Interviewer: The target is a DUF1844 domain-containing protein, with the sequence: MSTEKTEDTEDLLKDSGSARGVNLGADEGSVDDTLPAPEFTTFIYSLSTTALMQMGEIDNPETNKKDKNYQLAKHTIDLLDMLKEKTKNNLTEEESKLMEGVLYDLRTCYCKIVG

The starting nanobody, numbered sequentially along its chain, is: QVQLQESGGGLVQAGGSLRLSCAGSGRMGLIYAMAWFRQAPGKEREFVSSIERLKGTTVYRDSVKGRFTIARDNAANAVYLQMNSLKPEDTAVYYCAAAHDGEGYSYWGQGTQVTVSS

The two are predicted to dock like this:
Amino acid sequence: MSTEKTEDTEDLLKDSGSARGVNLGADEGSVDDTLPAPEFTTFIYSLSTTALMQMGEIDNPETNKKDKNYQLAKHTIDLLDMLKEKTKNNLTEEESKLMEGVLYDLRTCYCKIVG
Amino acid sequence: QVQLQESGGGLVQAGGSLRLSCAGSGRMGLIYAMAWFRQAPGKEREFVSSIERLKGTTVYRDSVKGRFTIARDNAANAVYLQMNSLKPEDTAVYYCAAAHDGEGYSYWGQGTQVTVSS
């Protein structure tokens, strides 16, 4: 499908039987590249995924390489920390718990790797 | 990382019910969503159902809507699939999966066999 999908297009879709193409959003309502409304928690998960890829904890599907960059990983974690501070007192309870948990897990992972 | 362990598969007659469980361990706080997939022999793996861990939003494959229910227990880092009104076409290995974001699934369990006899 779009951004991925039908033919032999790695650009948009991703692999045979790809969990990505059908996956989290499951059945896309529209193939017209309708983007979901931005949500704070989705953005936080996306940043945490970026940090994990930069630490080599998960593969980068765009390059299929484990291109570790620990300086960038630290930078991404620092961005999340800045967001936590800038959004202080303006988050729901669930959002606050997410920010706290994500930062704790990413910092723990970073320290274990970098030492 | 994250490890996923399925259980609850088995043999059941058509019209029967089964409940699958998936227990997650590791850095579950970074997991955005969990899902069930299935793969019948000679077929491609296909999506069955998903649930977002924070918001609880669920999605179902059309062919299982009304028969299957996905549920989560975040305190136990678990997700469940209640399968009712089972049909022989539901026979497959069922896999639990977990994703860090909306772009794809990063972790997979080993699968549990579900067999529905006529």
């Amino acid at each position: 499908m779009s951004t991925e999908k039908t033919e032999d297009t790695e650009d948009l879709l991703k692999d045979s039987g790809s969990a990505r193409g059908v996956n989290l959003g499951a059945d896309e309502g529209s193939v017209d590249d309708t983007l979901p409304a931005p949500e704070f928690t989705t953005f936080i998960y996306s940043l945490s995924t970026t940090a994990l890829m930069q630490m080599g904890e998960i593969d980068n599907p765009e390059t299929n390489k484990k291109d570790k960059n620990y300086q960038l990983a630290k930078h991404t974690i620092d961005l999340l920390d800045m967001l936590k501070e800038k959004t202080k007192n303006n988050l729901t309870e669930e959002e606050s718990k997410l920010m706290e948990g994500v930062l704790y897990d990413l910092r723990t992972c970073y320290c274990k790797i970098v030492g | 990382q994250v490890q996923l362990q399925e259980s609850g598969g088995g043999l059941v007659q058509a019209g029967g019910s089964l409940r699958l469980s998936c227990a997650g361990s590791g850095r579950m706080g970074l997991i955005y969503a969990m899902a069930w997939f299935r793969q019948a022999p000679g077929k491609e793996r296909e999506f069955v159902s998903s649930i977002e861990r924070l918001k609880g939003t669920t999605v179902y494959r059309d062919s299982v809507k009304g028969r299957f229910t996905i549920a989560r227990d975040n305190a136990a880092n678990a997700v469940y699939l209640q399968m009712n009104s089972l049909k022989p076409e539901d026979t497959a290995v069922y896999y639990c999966a977990a994703a860090h974001d909306g772009e794809g699934y990063s972790y997979w369990g080993q699968g549990t066999q579900v067999t529905v006899s006529s």

Designer: All structures and effects on binding discussed here are computed predictions, not laboratory measurements.

Interviewer: What happens with L30Y, in the binder's CDR1 loop?

Designer: The modelled interface deteriorates sharply. Leucine nestles against target L52, V102, D105 and L106, whereas the tyrosine candidate cannot be placed with confidence. This largely hydrophobic patch may not accommodate a bigger, partly polar ring. The starting design remains the parent, on which mutations are made.

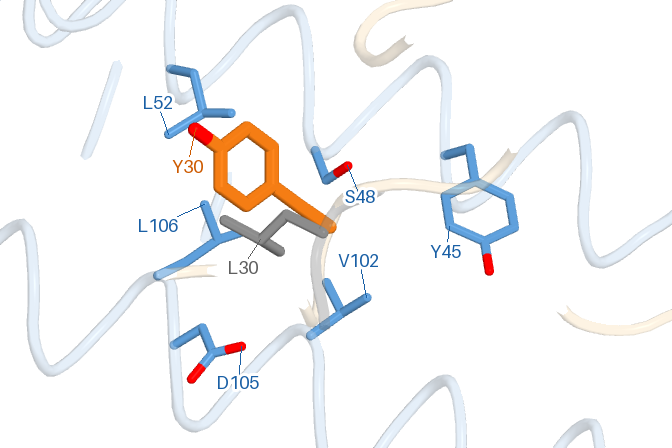
L30Y overlaid on the parent's pose, with the old side chain gray, the new one orange, and target residues including L52, V102, D105 and L106 blue. Only one of the repeated predictions is pictured each time, with dashes for its possible hydrogen bonds; the text counts only contacts that most of the models share.

Interviewer: What about E103A, in CDR3?

Designer: It scores about level, so the parent stays. Glutamate only grazes target L24 and alanine only grazes target A19, suggesting that neither contributes much in this pose.

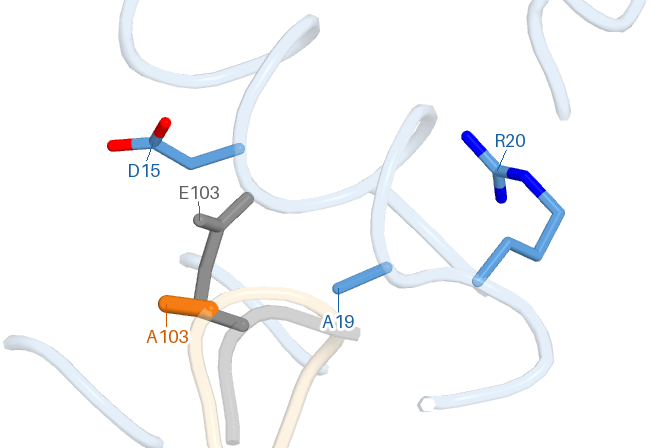
E103A with target D15, A19 and R20.

Interviewer: And H100R, in the same loop?

Designer: That candidate is far inferior by the score. Histidine rests against target T49, L52 and I58, with a backbone hydrogen bond to T49. Arginine yields no reliable pose, perhaps because a long, charged side chain suits these mostly nonpolar neighbours poorly.

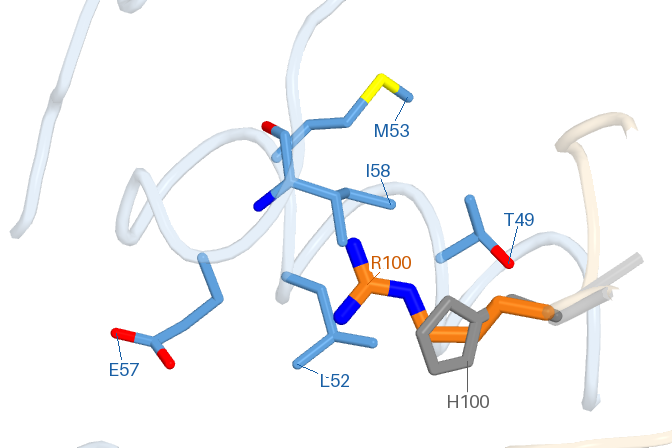
H100R overlaid on the parent's pose, with target T49, L52, M53, E57 and I58.

Interviewer: How does G104P, also in CDR3, fare?

Designer: The modelled interface deteriorates greatly, leaving the binder's placement uncertain. Glycine merely brushes target L24, so its contacts don't explain this. Proline restricts the backbone and might forbid a loop shape that glycine allows.

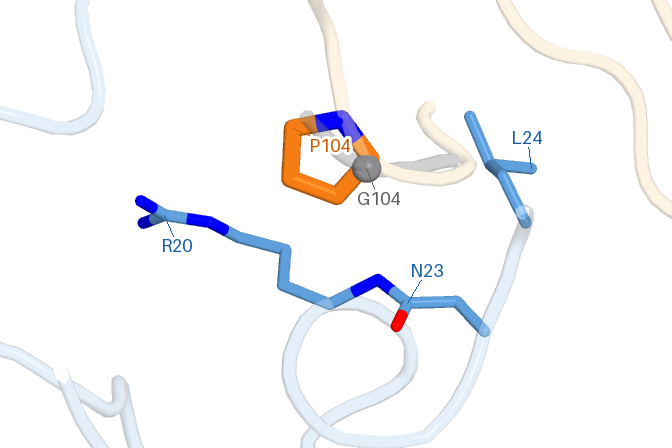
G104P overlaid on the parent's pose, with target R20, N23 and L24.

Interviewer: What does V59E do in CDR2?

Designer: It is much inferior by the score, with no dependable pose. Valine hardly reaches target G25, so lost packing explains little. Repulsion between glutamate and the nearby target D27 is one possibility.

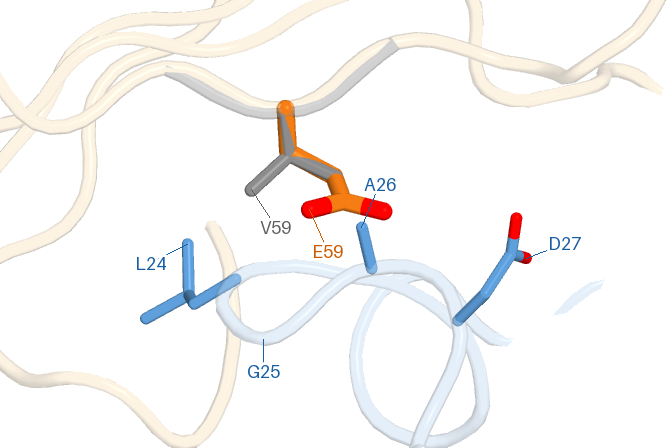
V59E overlaid on the parent's pose, with target L24, G25, A26 and D27.

Interviewer: And L54K, elsewhere in CDR2?

Designer: The modelled interface deteriorates severely. Leucine lies against target T41 and E94. Lysine could in principle pair with that glutamate, yet no convincing pose emerges, which suggests that nonpolar packing matters more here than an opposite charge.

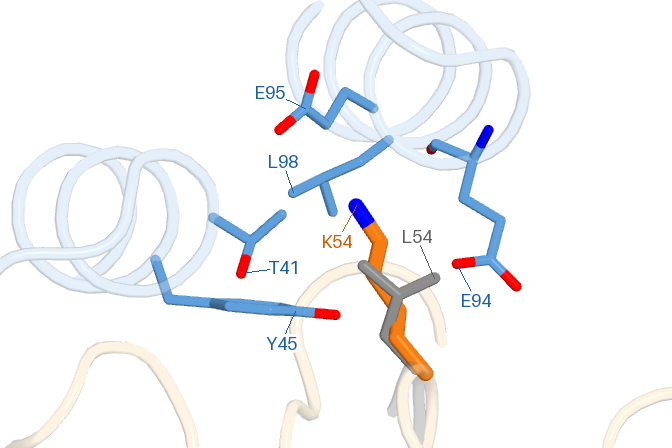
L54K overlaid on the parent's pose, with target T41, Y45, E94, E95 and L98.

Interviewer: Back in CDR3, what comes of Y105T?

Designer: It is far inferior by the score. Tyrosine touches A19 and L24 in a target loop, and with threonine the binder has no clear placement. The smaller side chain may be unable to span those residues.

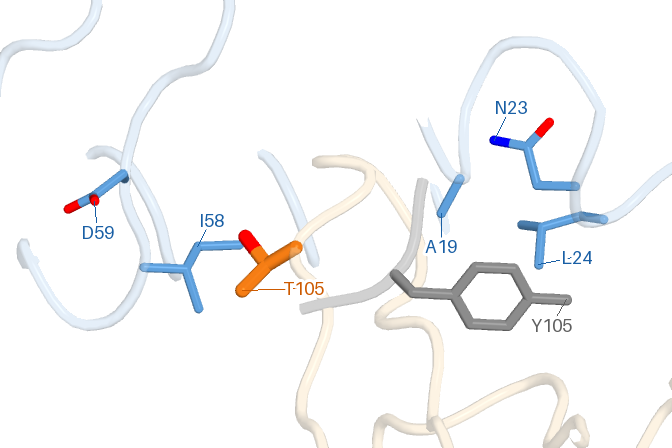
Y105T overlaid on the parent's pose, with target A19, N23, L24, I58 and D59.

Interviewer: How about D101F, in that same binder loop?

Designer: The modelled interface improves greatly, and this candidate becomes the parent. Aspartate touches and hydrogen-bonds to target T49. Phenylalanine makes a backbone hydrogen bond to T49 and packs against target T42, Y45 and S46, plausibly covering more of the helix without burying a charge.

The pose also shifts. Binder R27 now contacts target D105, binder G29 gains a backbone hydrogen bond to it, and binder E103 reaches target I58, while binder H100 loses its contacts with target T49. The gain may therefore extend beyond the ring itself.

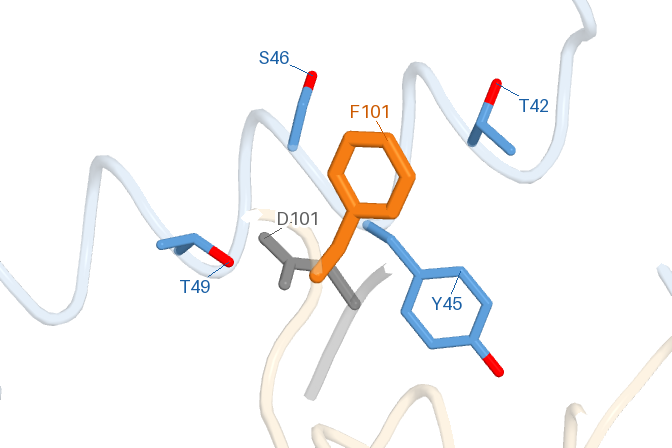
D101F with target T42, Y45, S46 and T49.

Interviewer: On that parent, what does L30F do in CDR1?

Designer: It is much inferior by the score, so leucine stays. Phenylalanine keeps leucine's partners and adds target S48, but the binder moves. Target D105 loses its contacts with binder R27 and G29, and target L52 loses binder H100. New contacts from binder F101 to target G21 and binder E103 to target M53 apparently fail to compensate. The ring may be too bulky.

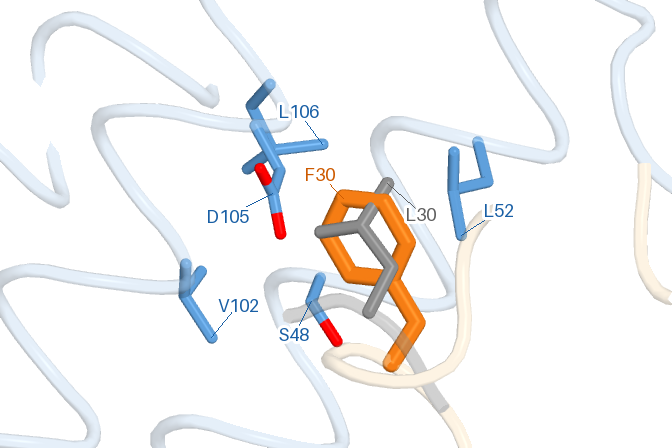
L30F with target S48, L52, V102, D105 and L106.

Interviewer: And G29A, next door?

Designer: It is superior by the score and joins D101F in the parent. Alanine retains the backbone hydrogen bond to target D105 and adds packing against target G101. The pose adjusts, bringing binder Y32 against target G21. A glycine leaves a hollow on a helix surface, which the new methyl group probably fills.

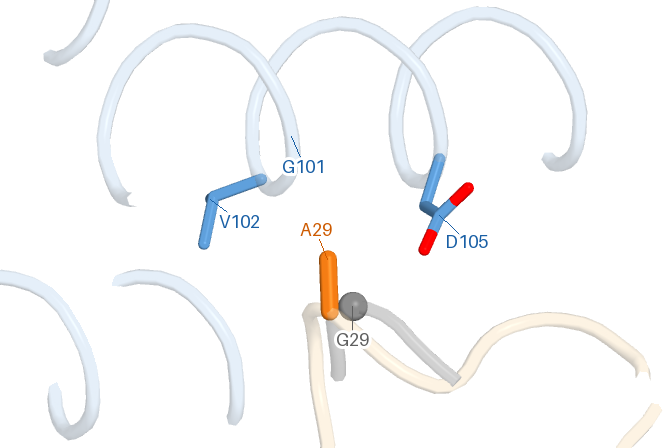
G29A with target G101, V102 and D105.

Interviewer: What about Y32F, further along CDR1?

Designer: The score is essentially unchanged, and the parent keeps tyrosine. The pose shifts and contact with target G21 disappears, but the ring still meets target Y45. The hydroxyl seems dispensable.

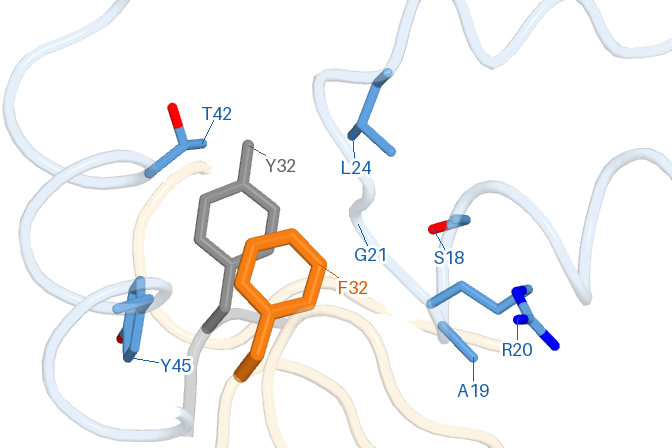
Y32F with target residues including G21, L24, T42 and Y45.

Interviewer: How does L30I compare with the parent?

Designer: The modelled interface deteriorates. In a shifted pose, isoleucine retains target L52, V102 and L106 but loses D105. It matches leucine in size while branching closer to the backbone, so shape appears to matter as well as bulk.

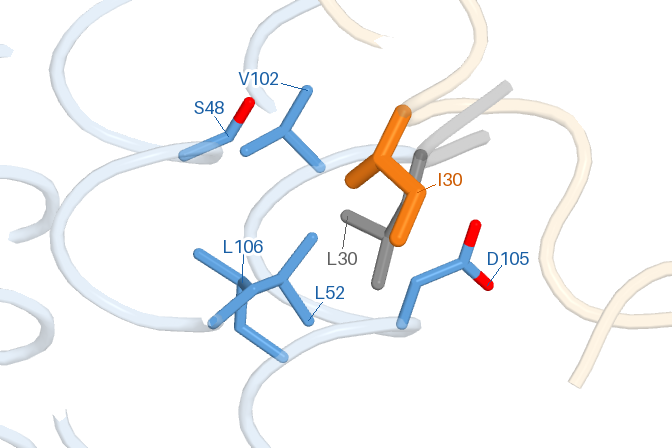
L30I with target S48, L52, V102, D105 and L106.

Interviewer: And L30Y, now that the parent carries G29A/D101F?

Designer: Again it is far inferior by the score. Leucine's contacts with target L52, V102, D105 and L106 give way to an uncertain pose. The accepted mutations do not seem to make room for tyrosine.

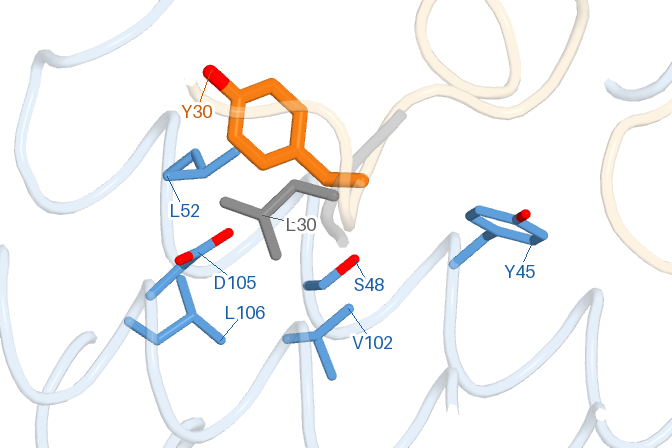
L30Y with target Y45, S48, L52, V102, D105 and L106.

Interviewer: What happens with R27Y, earlier in CDR1?

Designer: The modelled interface improves, and the mutation is carried forward. In the parent, arginine forms a salt bridge with target E57 and lies against target D105 and C109. Tyrosine gives up the bridge, keeps that packing and adds target T108. A broad ring along the helix may be worth more than the charge pair.

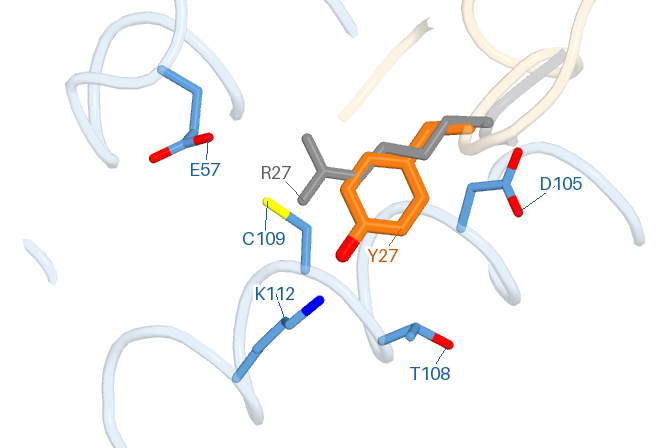
R27Y with target E57, D105, T108, C109 and K112.

Interviewer: And T57M, in CDR2?

Designer: It roughly ties with the parent and is not kept. Threonine has no persistent target contact, while methionine reaches target L24 as the pose shifts. Touching a possibly mobile loop may offer little benefit.

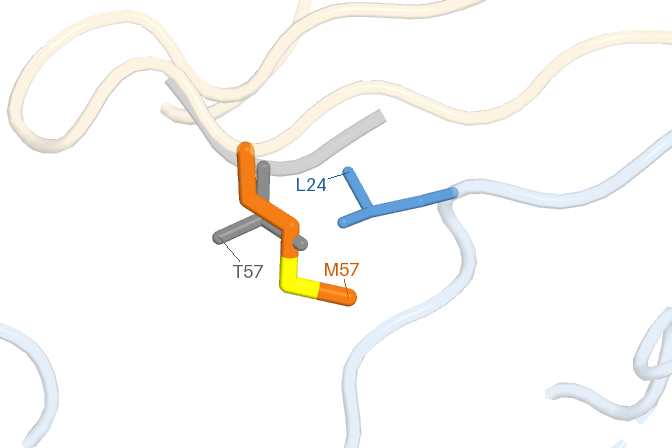
T57M with target L24.

Interviewer: What does A29S do in CDR1?

Designer: The score holds about steady, so alanine stays. Serine preserves the packing against target G101 and the backbone hydrogen bond to target D105, and adds another hydrogen bond to that aspartate. The new bond may only repay the cost of stripping water from the hydroxyl.

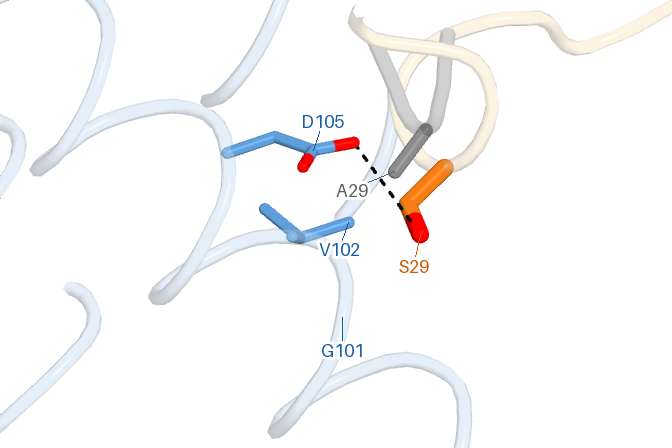
A29S with target G101, V102 and D105.

Interviewer: Which design is best overall?

Designer: R27Y/G29A/D101F is far superior to the start by the score, and its interface is predicted with confidence. Its sequence is: QVQLQESGGGLVQAGGSLRLSCAGSGYMALIYAMAWFRQAPGKEREFVSSIERLKGTTVYRDSVKGRFTIARDNAANAVYLQMNSLKPEDTAVYYCAAAHFGEGYSYWGQGTQVTVSS

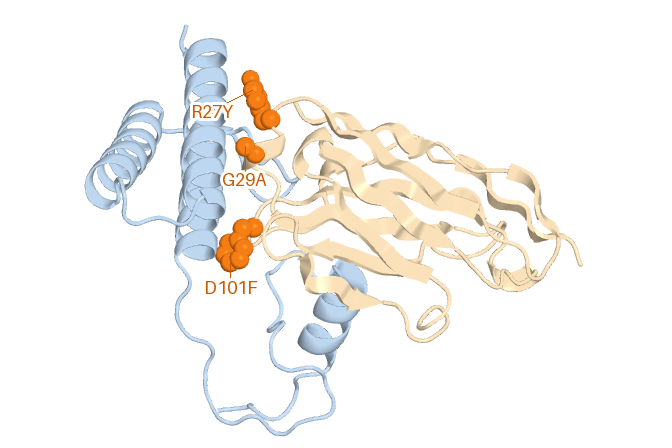
The final complex, with the target pale blue, the binder pale orange, and the R27Y/G29A/D101F side chains as orange spheres.

Interviewer: What does this target want from a binder?

Designer: The predictions favor closely fitted, largely nonpolar side chains against its helices. That means an aromatic ring at binder position 101 against target T42, Y45 and S46, and another at 27 along target D105, T108 and C109. Binder position 29 suits a small side chain, alanine or serine, over target G101, while binder residues 28 and 29 make backbone hydrogen bonds to target D105. At binder position 30, leucine fits target L52, V102 and L106 better than any alternative tried.

Around these, binder position 32 takes tyrosine or phenylalanine against target Y45, binder H100 meets target L52 and I58, and binder L54 meets target T41, Y45 and E94. Binder K55 forms a salt bridge with target E39, though no mutation tests its worth.

In the binder, the predictions disfavor aromatics or isoleucine at 30 and, at least in the starting design, new charges from H100R, L54K or V59E, proline at 104 and threonine at 105. An extra contact alone need not help: the favored mutations add helix packing while preserving most of the neighbouring fit.